# Side-chain changes in a minibinder against a TetR family regulator

How can a small helical protein cover a broad stretch of leucine, methionine and phenylalanine side chains while accommodating the charged and polar groups around them? That is the problem posed by this site on a TetR family transcriptional regulator from Bacteroidota.

Target sequence: MRTRDVSKEQLVKQKAIEIIVKHGLEGFTINKLAKACGISVGTPYVYYKDKDDLILKIVLEEGTLMEAAMNQDFDPDATLEDGLRVQWRNRFAYMMKNPLLGKFFDQISSSTYHHQFLDMFTSGSDGFLQPFKSNMERFISNAVKRGEIDDMTIDVYWAIAFGPLYTLMRFHHQGRSITGLPFKVTEELIWSAFDRVIKALKN

Starting binder, 79 residues: SDEEKLDAFIAFLESKKANTPSKIVKKFIDILLRRIEEAKEAGEDPREIRERTMREIIAVFGFVGGLGGEAALDHLLSQ

Predicted complex (target, then binder):
């Protein structure tokens, strides 16, 4: 009976993320992962049944950690400005620390996995997930009820509330702004953009 | 009881697995069910197991659809 090595499993997982980000999800195999790690072909199969199992476990584990980080100290009953500030702080800190994982999730969301998961939630949820509305949906609803913002679709809200943050972070990770000149984000720049976003959202 | 709520949640997941045509969703539900069983064997609180698993499902759905645009946009703008 094989003994599971948690340290080795984490190293295999990290290498898989690196390979997928660098070379793409298409064509990735557990055999290629074993070769890249310098381990026998049988070793990854101790941890993962196949490619799908590996990907799903990584998405579940890293997605759950990302969710926890993004919600740290977030109070869906806070004012618009206080709550959105916490959301920006957490997202900014996460994206500065974990640029590789952002790229990994981008590949997953543009893959066939995306459609499969959408089908799960749209075809027969039966209200299972309705009682667990996201804290963000509750936060937006509370802000609308208090008259802090006008009612709008979630897509419009997301674009205005977070679009500027993600755009500035993209320039930072590219090293270049829209002008083509060198660009590096600072906290001062991020919070200046935040103030403009709040002004644009608030009544 | 919290144990009865967890059992009902497991039955819900099994029903979703049986009724979905998606091989990927079946595999995902199997991963969740195995994690629930491992947590039960470790003596974890049934309420915590159920609530954590629900958050995991919501997180996976959110990230499959949520953060996906940034790196793709980075690629397009770097062309």
């Amino acid at each position: 009976m094989r003994t599971r090595d948690v340290s080795k499993e984490q190293l295999v997982k990290q290498k898989a993320i690196e390979i997928i980000v660098k070379h793409g999800l298409e064509g990735f195999t557990i055999n290629k992962l074993a070769k890249a790690c310098g381990i026998s072909v049988g070793t990854p199969y101790v941890y993962y049944k196949d490619k799908d199992d590996l990907i799903l476990k990584i998405v579940l584990e890293e997605g759950t950690l990302m969710e926890a980080a993004m919600n740290q100290d977030f109070d869906p009953d806070a004012t618009l400005e206080d709550g959105l500030r916490v959301q920006w702080r957490n997202r900014f800190a996460y994206m500065m620390k974990n640029p590789l994982l952002g790229k990994f999730f981008d590949q997953i969301s543009s893959s066939t996995y995306h459609h499969q998961f959408l089908d799960m939630f749209t075809s027969g949820s039966d209200g299972f997930l309705q009682p667990f509305k996201s804290n963000m949906e509750r936060f937006i609803s509370n802000a609308v009820k208090r008259g802090e913002i006008d009612d709008m679709t979630i897509d419009v809200y997301w674009a205005i509330a977070f679009g500027p943050l993600y755009t500035l972070m993209r320039f930072h990770h590219q090293g270049r702004s829209i002008t083509g000149l060198p660009f590096k984000v600072t906290e001062e720049l991020i919070w200046s953009a935040f103030d403009r976003v709040i002004k644009a959202l608030k009544n | 009881s919290d144990e009865e709520k967890l059992d009902a949640f497991i039955a819900f997941l099994e029903s979703k697995k049986a009724n979905t045509p998606s091989k990927i969703v079946k595999k995902f539900i199997d991963i969740l069910l195995r994690r629930i069983e491992e947590a039960k064997e470790a003596g974890e609180d049934p309420r915590e197991i159920r609530e954590r698993t629900m958050r995991e499902i919501i997180a996976v759905f959110g990230f499959v659809g949520g953060l996906g645009g940034e790196a793709a946009l980075d690629h397009l703008l770097s062309q």

Every structure and outcome here is computed, and none is measured. Each variant mutates the binder and is compared with the parent sequence, the best design up to that point.

## Phe9Trp and Val60Arg

What happens with Phe9Trp in helix 1 and Val60Arg in helix 3?

Result: Predicted affinity is much lower. In the parent sequence, Val60 nestles against target Val59, Leu60 and Phe117, while Phe9 only grazes target Phe128. The variant cannot be placed reliably. Burying a charge among hydrophobic groups is a likely cause, though neither mutation is tested alone.

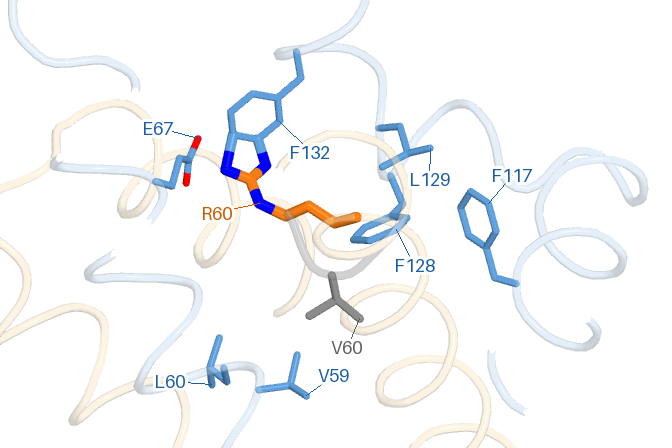
Val60Arg near target Leu60 and Phe117, with the old side chain gray, the new one orange and target residues blue. Each close-up shows one of several predicted models, with close polar atoms joined by dashes; only those that persist from model to model count as bonds in the text.

## Phe12Leu

How does Phe12Leu, which removes a ring from helix 1, fare?

Result: It is predicted to be neutral. Leucine touches target Phe128 as phenylalanine does, and a shifted pose brings binder Leu13, Lys16 and Ile57 against that residue too. The contact does not seem to require an aromatic partner.

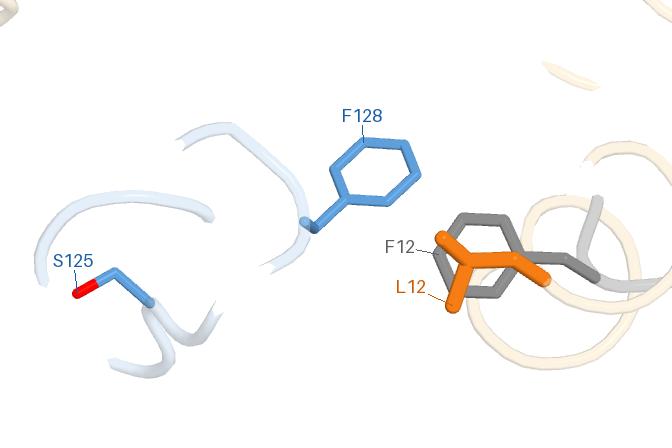
Phe12Leu beside target Ser125 and Phe128.

## Val64Gly

What does Val64Gly do in helix 3?

Result: Predicted affinity is about the same. Valine rests on target His114 and Phe117 and makes a backbone hydrogen bond to the histidine, whereas glycine has no lasting contact. The pose shifts, and new contacts, such as binder Val25 with target Phe117, may compensate.

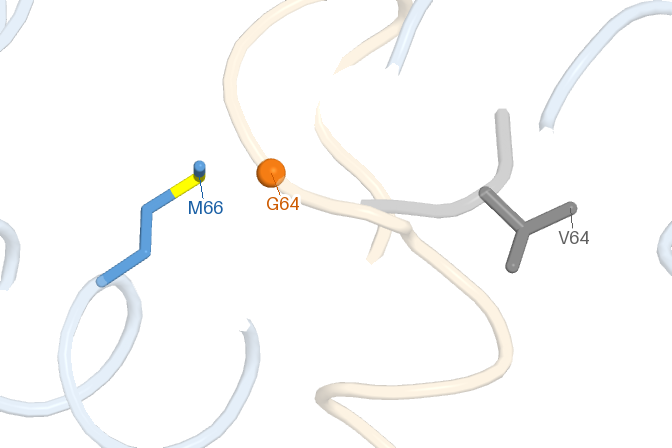
Val64Gly near target Met66, with the old binder overlaid on the new pose.

## Leu32Tyr and Glu56Asp

What follows from pairing Leu32Tyr in helix 2 with Glu56Asp in helix 3?

Result: The variant scores far below the parent sequence. Beforehand, Leu32 brushes target Leu60, and Glu56 lies against target Leu60 and Thr64. Afterwards, no dependable binding arrangement emerges. The bulkier tyrosine may crowd this patch, or the shorter aspartate may lose packing; their effects cannot be separated.

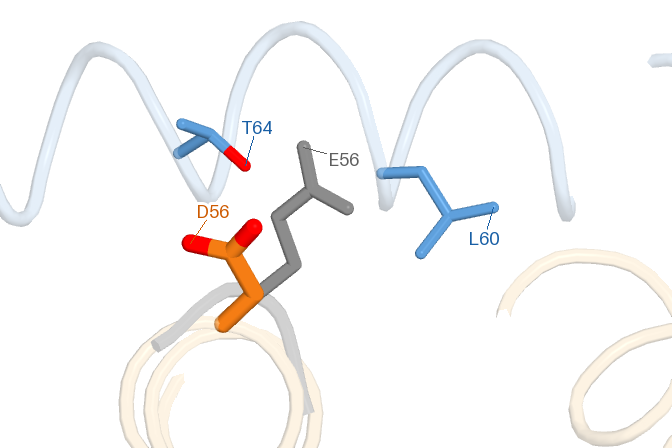
Glu56Asp beside target Leu60 and Thr64.

## Lys16Glu and Phe63Asp

How does the binder respond to Lys16Glu in helix 1 and Phe63Asp in helix 3?

Result: The modelled interaction gets much weaker. Lys16 only skims target Ser123 and Gly124, but Phe63 sits against target Gly63, Met66 and Phe105. The variant has no trustworthy pose. A carboxylate in that nonpolar patch is a plausible cause, although the charge reversal may contribute.

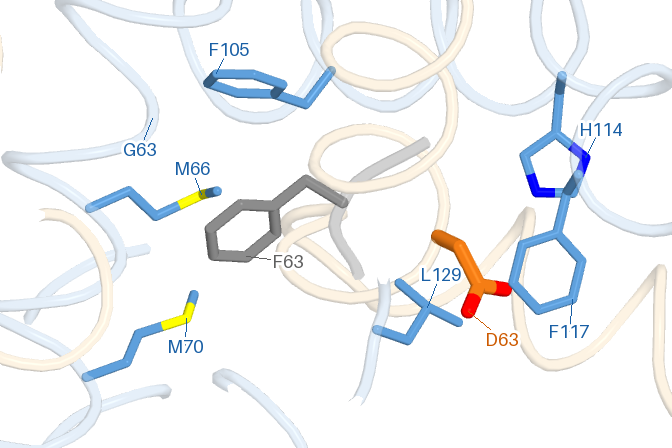
Phe63Asp among target Gly63, Met66 and Phe105.

## Glu70Ala

What is the effect of Glu70Ala in helix 4?

Result: The variant scores about level with the parent sequence. Neither residue holds a consistent target contact. The pose moves, bringing binder His75 onto target Trp158 and taking binder Leu67 away from target Met66 and Tyr166.

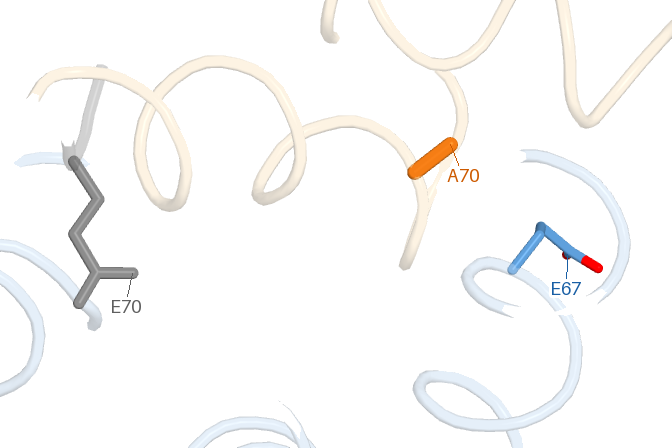
Glu70Ala near target Glu67, with the old binder overlaid on the new pose.

## Lys16Met and Leu67Met

What comes of Lys16Met together with Leu67Met, in the loop after helix 3?

Result: The pair is predicted to be neutral. In a different pose, binder Met16 meets target Leu60, and position 67 exchanges target Met66, Met70 and Tyr166 for Trp158. One set of hydrophobic contacts apparently substitutes for another.

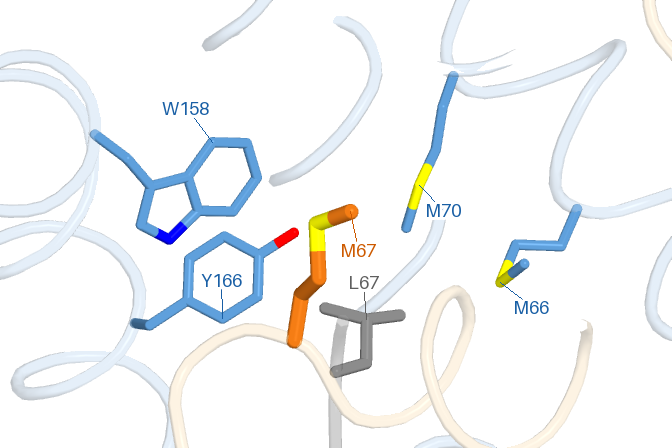
Leu67Met with target Met66, Met70, Trp158 and Tyr166.

## Phe63Leu

Does Phe63Leu change the prediction?

Result: Predicted affinity hardly moves, and the starting design remains the parent sequence. Leucine keeps the ring's contacts with target Gly63, Met66 and Phe105 and adds Val59, suggesting that an aliphatic side chain serves equally well.

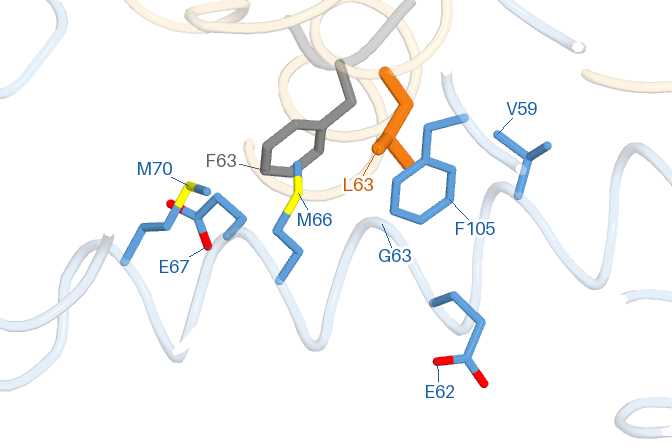
Phe63Leu among target Val59, Gly63, Met66 and Phe105.

## Phe63Val

How does Phe63Val compare?

Result: This variant is expected to be a much stronger binder and becomes the parent sequence. Valine gives up target Gly63 and Met66, keeps Phe105, and reaches Val59 and Ile108. Binder Phe12 and Ile24 also gain contacts with target Phe121 and Phe117, respectively. Since leucine brings no gain, valine's compact, beta-branched shape may be what lets the helix settle better.

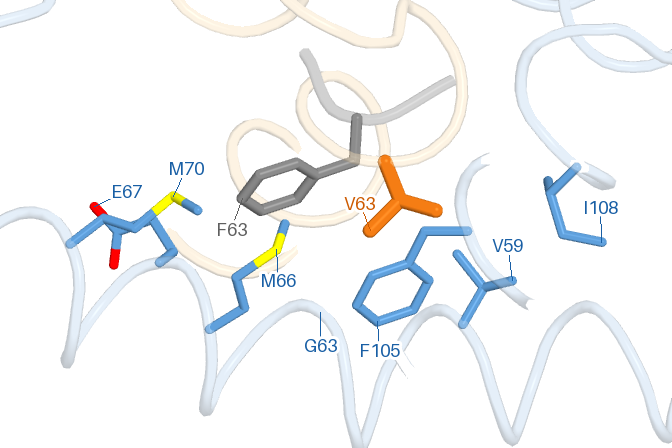
Phe63Val among target Val59, Phe105 and Ile108.

## Phe12Arg and Asp74Ala

What happens when Phe12Arg in helix 1 accompanies Asp74Ala in helix 4?

Result: Predicted affinity is higher, and both mutations are carried forward. Phe12 touches target Phe121, Asp126, Phe128 and Leu129; of these, arginine retains Phe128. Asp74 hydrogen-bonds to target Ser134 but lies near the negative Glu137, whereas alanine contacts target Ile154. Relief of charge repulsion could explain the gain, but neither mutation can be credited alone.

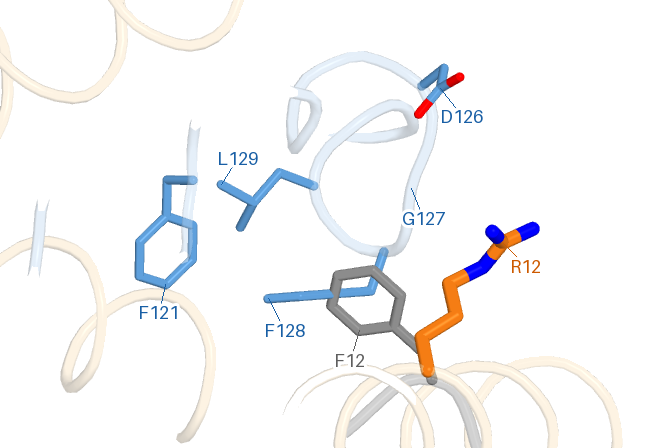
Phe12Arg near target Phe121, Gly127 and Phe128.

## Glu70Asp

What does shortening an acidic side chain through Glu70Asp do?

Result: The mutation is predicted to be neutral. In this parent sequence, Glu70 hydrogen-bonds to target Ser134 and the Asn135 backbone, while aspartate finds no stable partner. A new contact between binder Leu67 and target Trp158 may offset the loss.

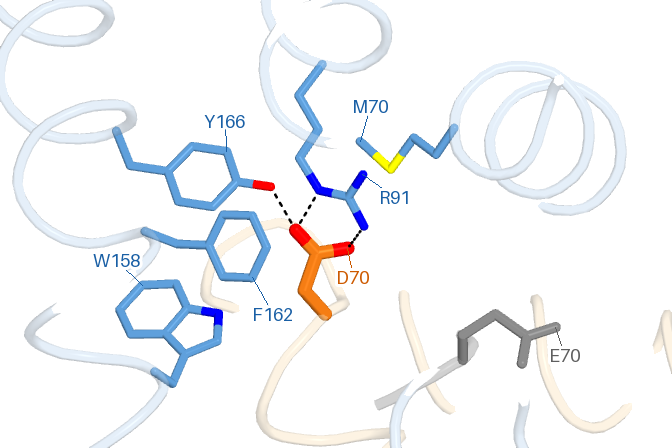
Glu70Asp with target Arg91, Trp158 and Tyr166, the old binder overlaid on the new pose.

## Glu56Ile

How does Glu56Ile, a nonpolar replacement in helix 3, fare?

Result: It scores below the parent sequence. Both side chains lean on target Leu60, and binder Lys16 gains a hydrogen bond to target Ser123. The contacts do not explain the decline.

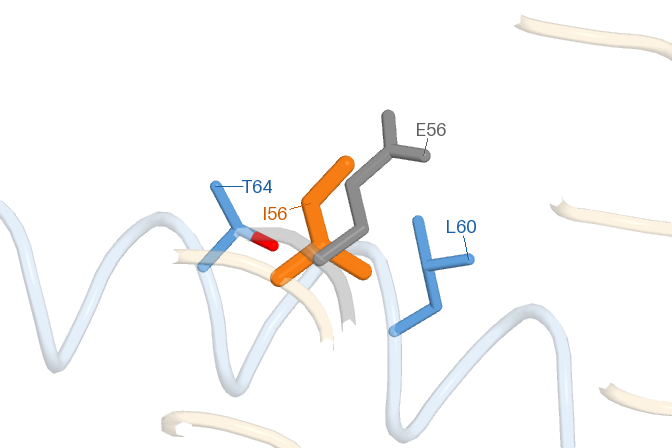
Glu56Ile beside target Leu60 and Thr64.

## Leu76Ala

What follows from Leu76Ala in helix 4?

Result: The modelled interaction is about as strong as before. Leucine touches target Phe121 and Leu129, and alanine retains only Phe121, so the extra reach seems to add little.

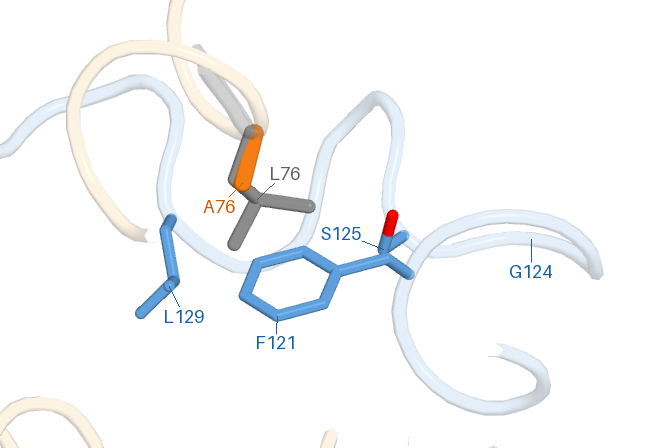
Leu76Ala near target Phe121 and Leu129.

## Gly65Thr

What is the effect of adding a side chain to helix 3 with Gly65Thr?

Result: The mutation is predicted to be beneficial and joins the parent sequence. Like glycine, threonine makes only glancing contact with target Ser109 and His114. Elsewhere, binder Leu67 gains a backbone hydrogen bond to target Arg91 and contact with Trp158, and binder Met54 reaches target Pro131. Binder Val64 loses its hydrogen bond to target His114. The benefit may be indirect, through an adjustment of the neighboring loop.

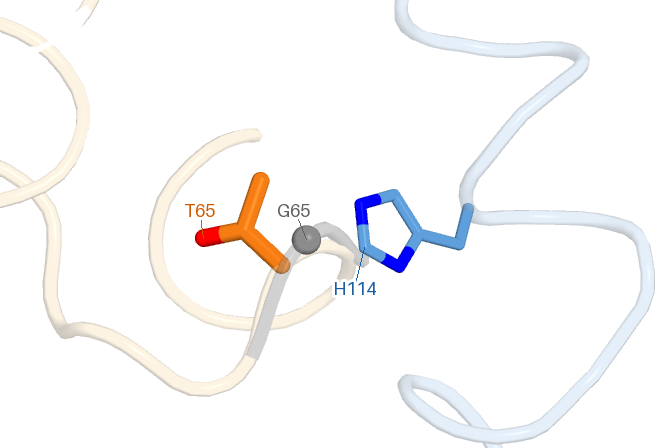
Gly65Thr beside target His114.

## Glu70Ala in the Thr65 background

What does Glu70Ala do in the current parent sequence?

Result: Predicted affinity is lower. Glu70 now hydrogen-bonds to target Ser134 and the backbone of Asn135 and Met136. Alanine instead touches target Trp158, while binder Leu67 loses target Arg91 and Trp158. The same mutation is neutral in the starting design, where glutamate has no steady partner, so its cost probably depends on the surrounding network.

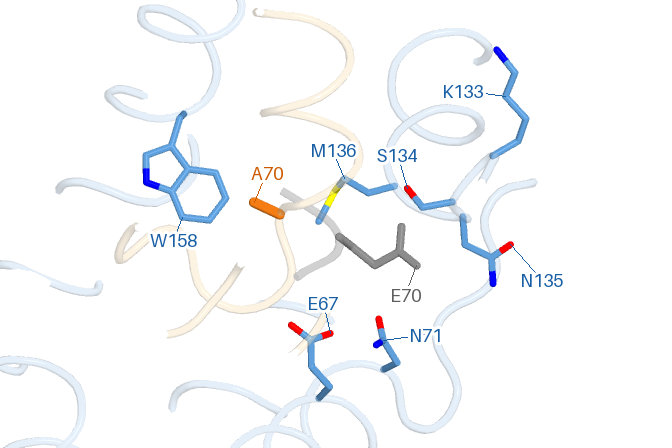
Glu70Ala with target Ser134, Asn135, Met136 and Trp158.

## His75Ala

How does the binder respond to His75Ala in helix 4?

Result: Predicted affinity is essentially unchanged. Histidine lies against target Ile154 and Trp158 and hydrogen-bonds to Asp155; alanine keeps only Ile154. That bond may be worth little in competition with water.

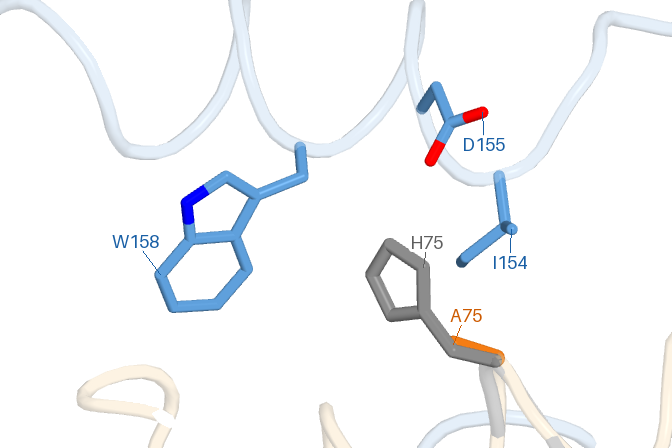
His75Ala near target Ile154, Asp155 and Trp158.

## Met54Gln

What comes of Met54Gln in helix 3?

Result: The variant scores on a par with the parent sequence. Methionine contacts target Pro131 and Phe132. Glutamine, polar but similar in length, still reaches Phe132, which may be enough.

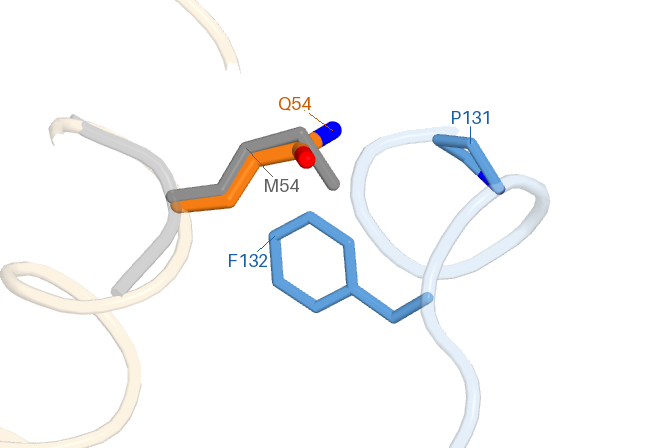
Met54Gln beside target Pro131 and Phe132.

## Phe12Arg, Phe63Val, Gly65Thr and Asp74Ala together

The best design carries these four mutations and is expected to be a much stronger binder than the starting design. Its interface is predicted with confidence.

Final sequence: SDEEKLDAFIARLESKKANTPSKIVKKFIDILLRRIEEAKEAGEDPREIRERTMREIIAVFGVVTGLGGEAALAHLLSQ

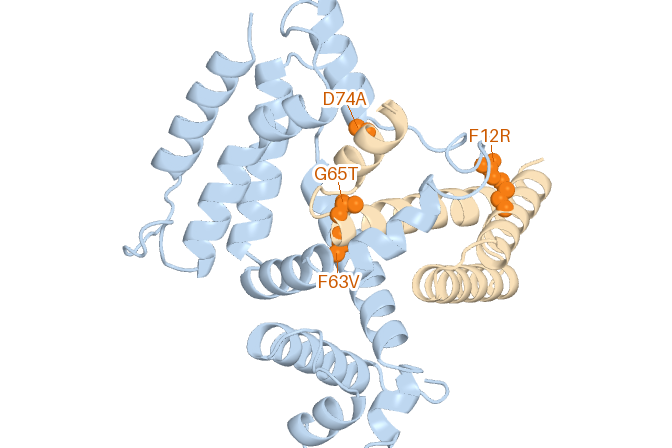
The final complex, with the target pale blue, the binder pale orange and side chains that differ from the start as orange spheres.

## What does this target want from a binder?

The predictions favor a hydrophobic center on helices 2 and 3. Binder Ile24, Phe28, Ile57, Val60 and Phe61 cover target Leu56, Leu60, Phe117, Met120 and Phe121, although none is mutated alone. The clearest preference is at binder position 63, where a small, branched valine facing target Val59, Phe105 and Ile108 outscores phenylalanine and leucine.

Around that center, the predictions favor binder Thr65, Glu56, and Arg12 together with Ala74. Glu70 is preferred over alanine once it engages the target's Ser134 region, though aspartate is tolerated in an earlier background. Binder positions 54, 64, 75 and 76 each accept the smaller or more polar residue tried.

The predictions argue against charges at binder positions 60 and 63, and against combining Tyr32 with Asp56, with the caution that all of this evidence comes from paired mutations.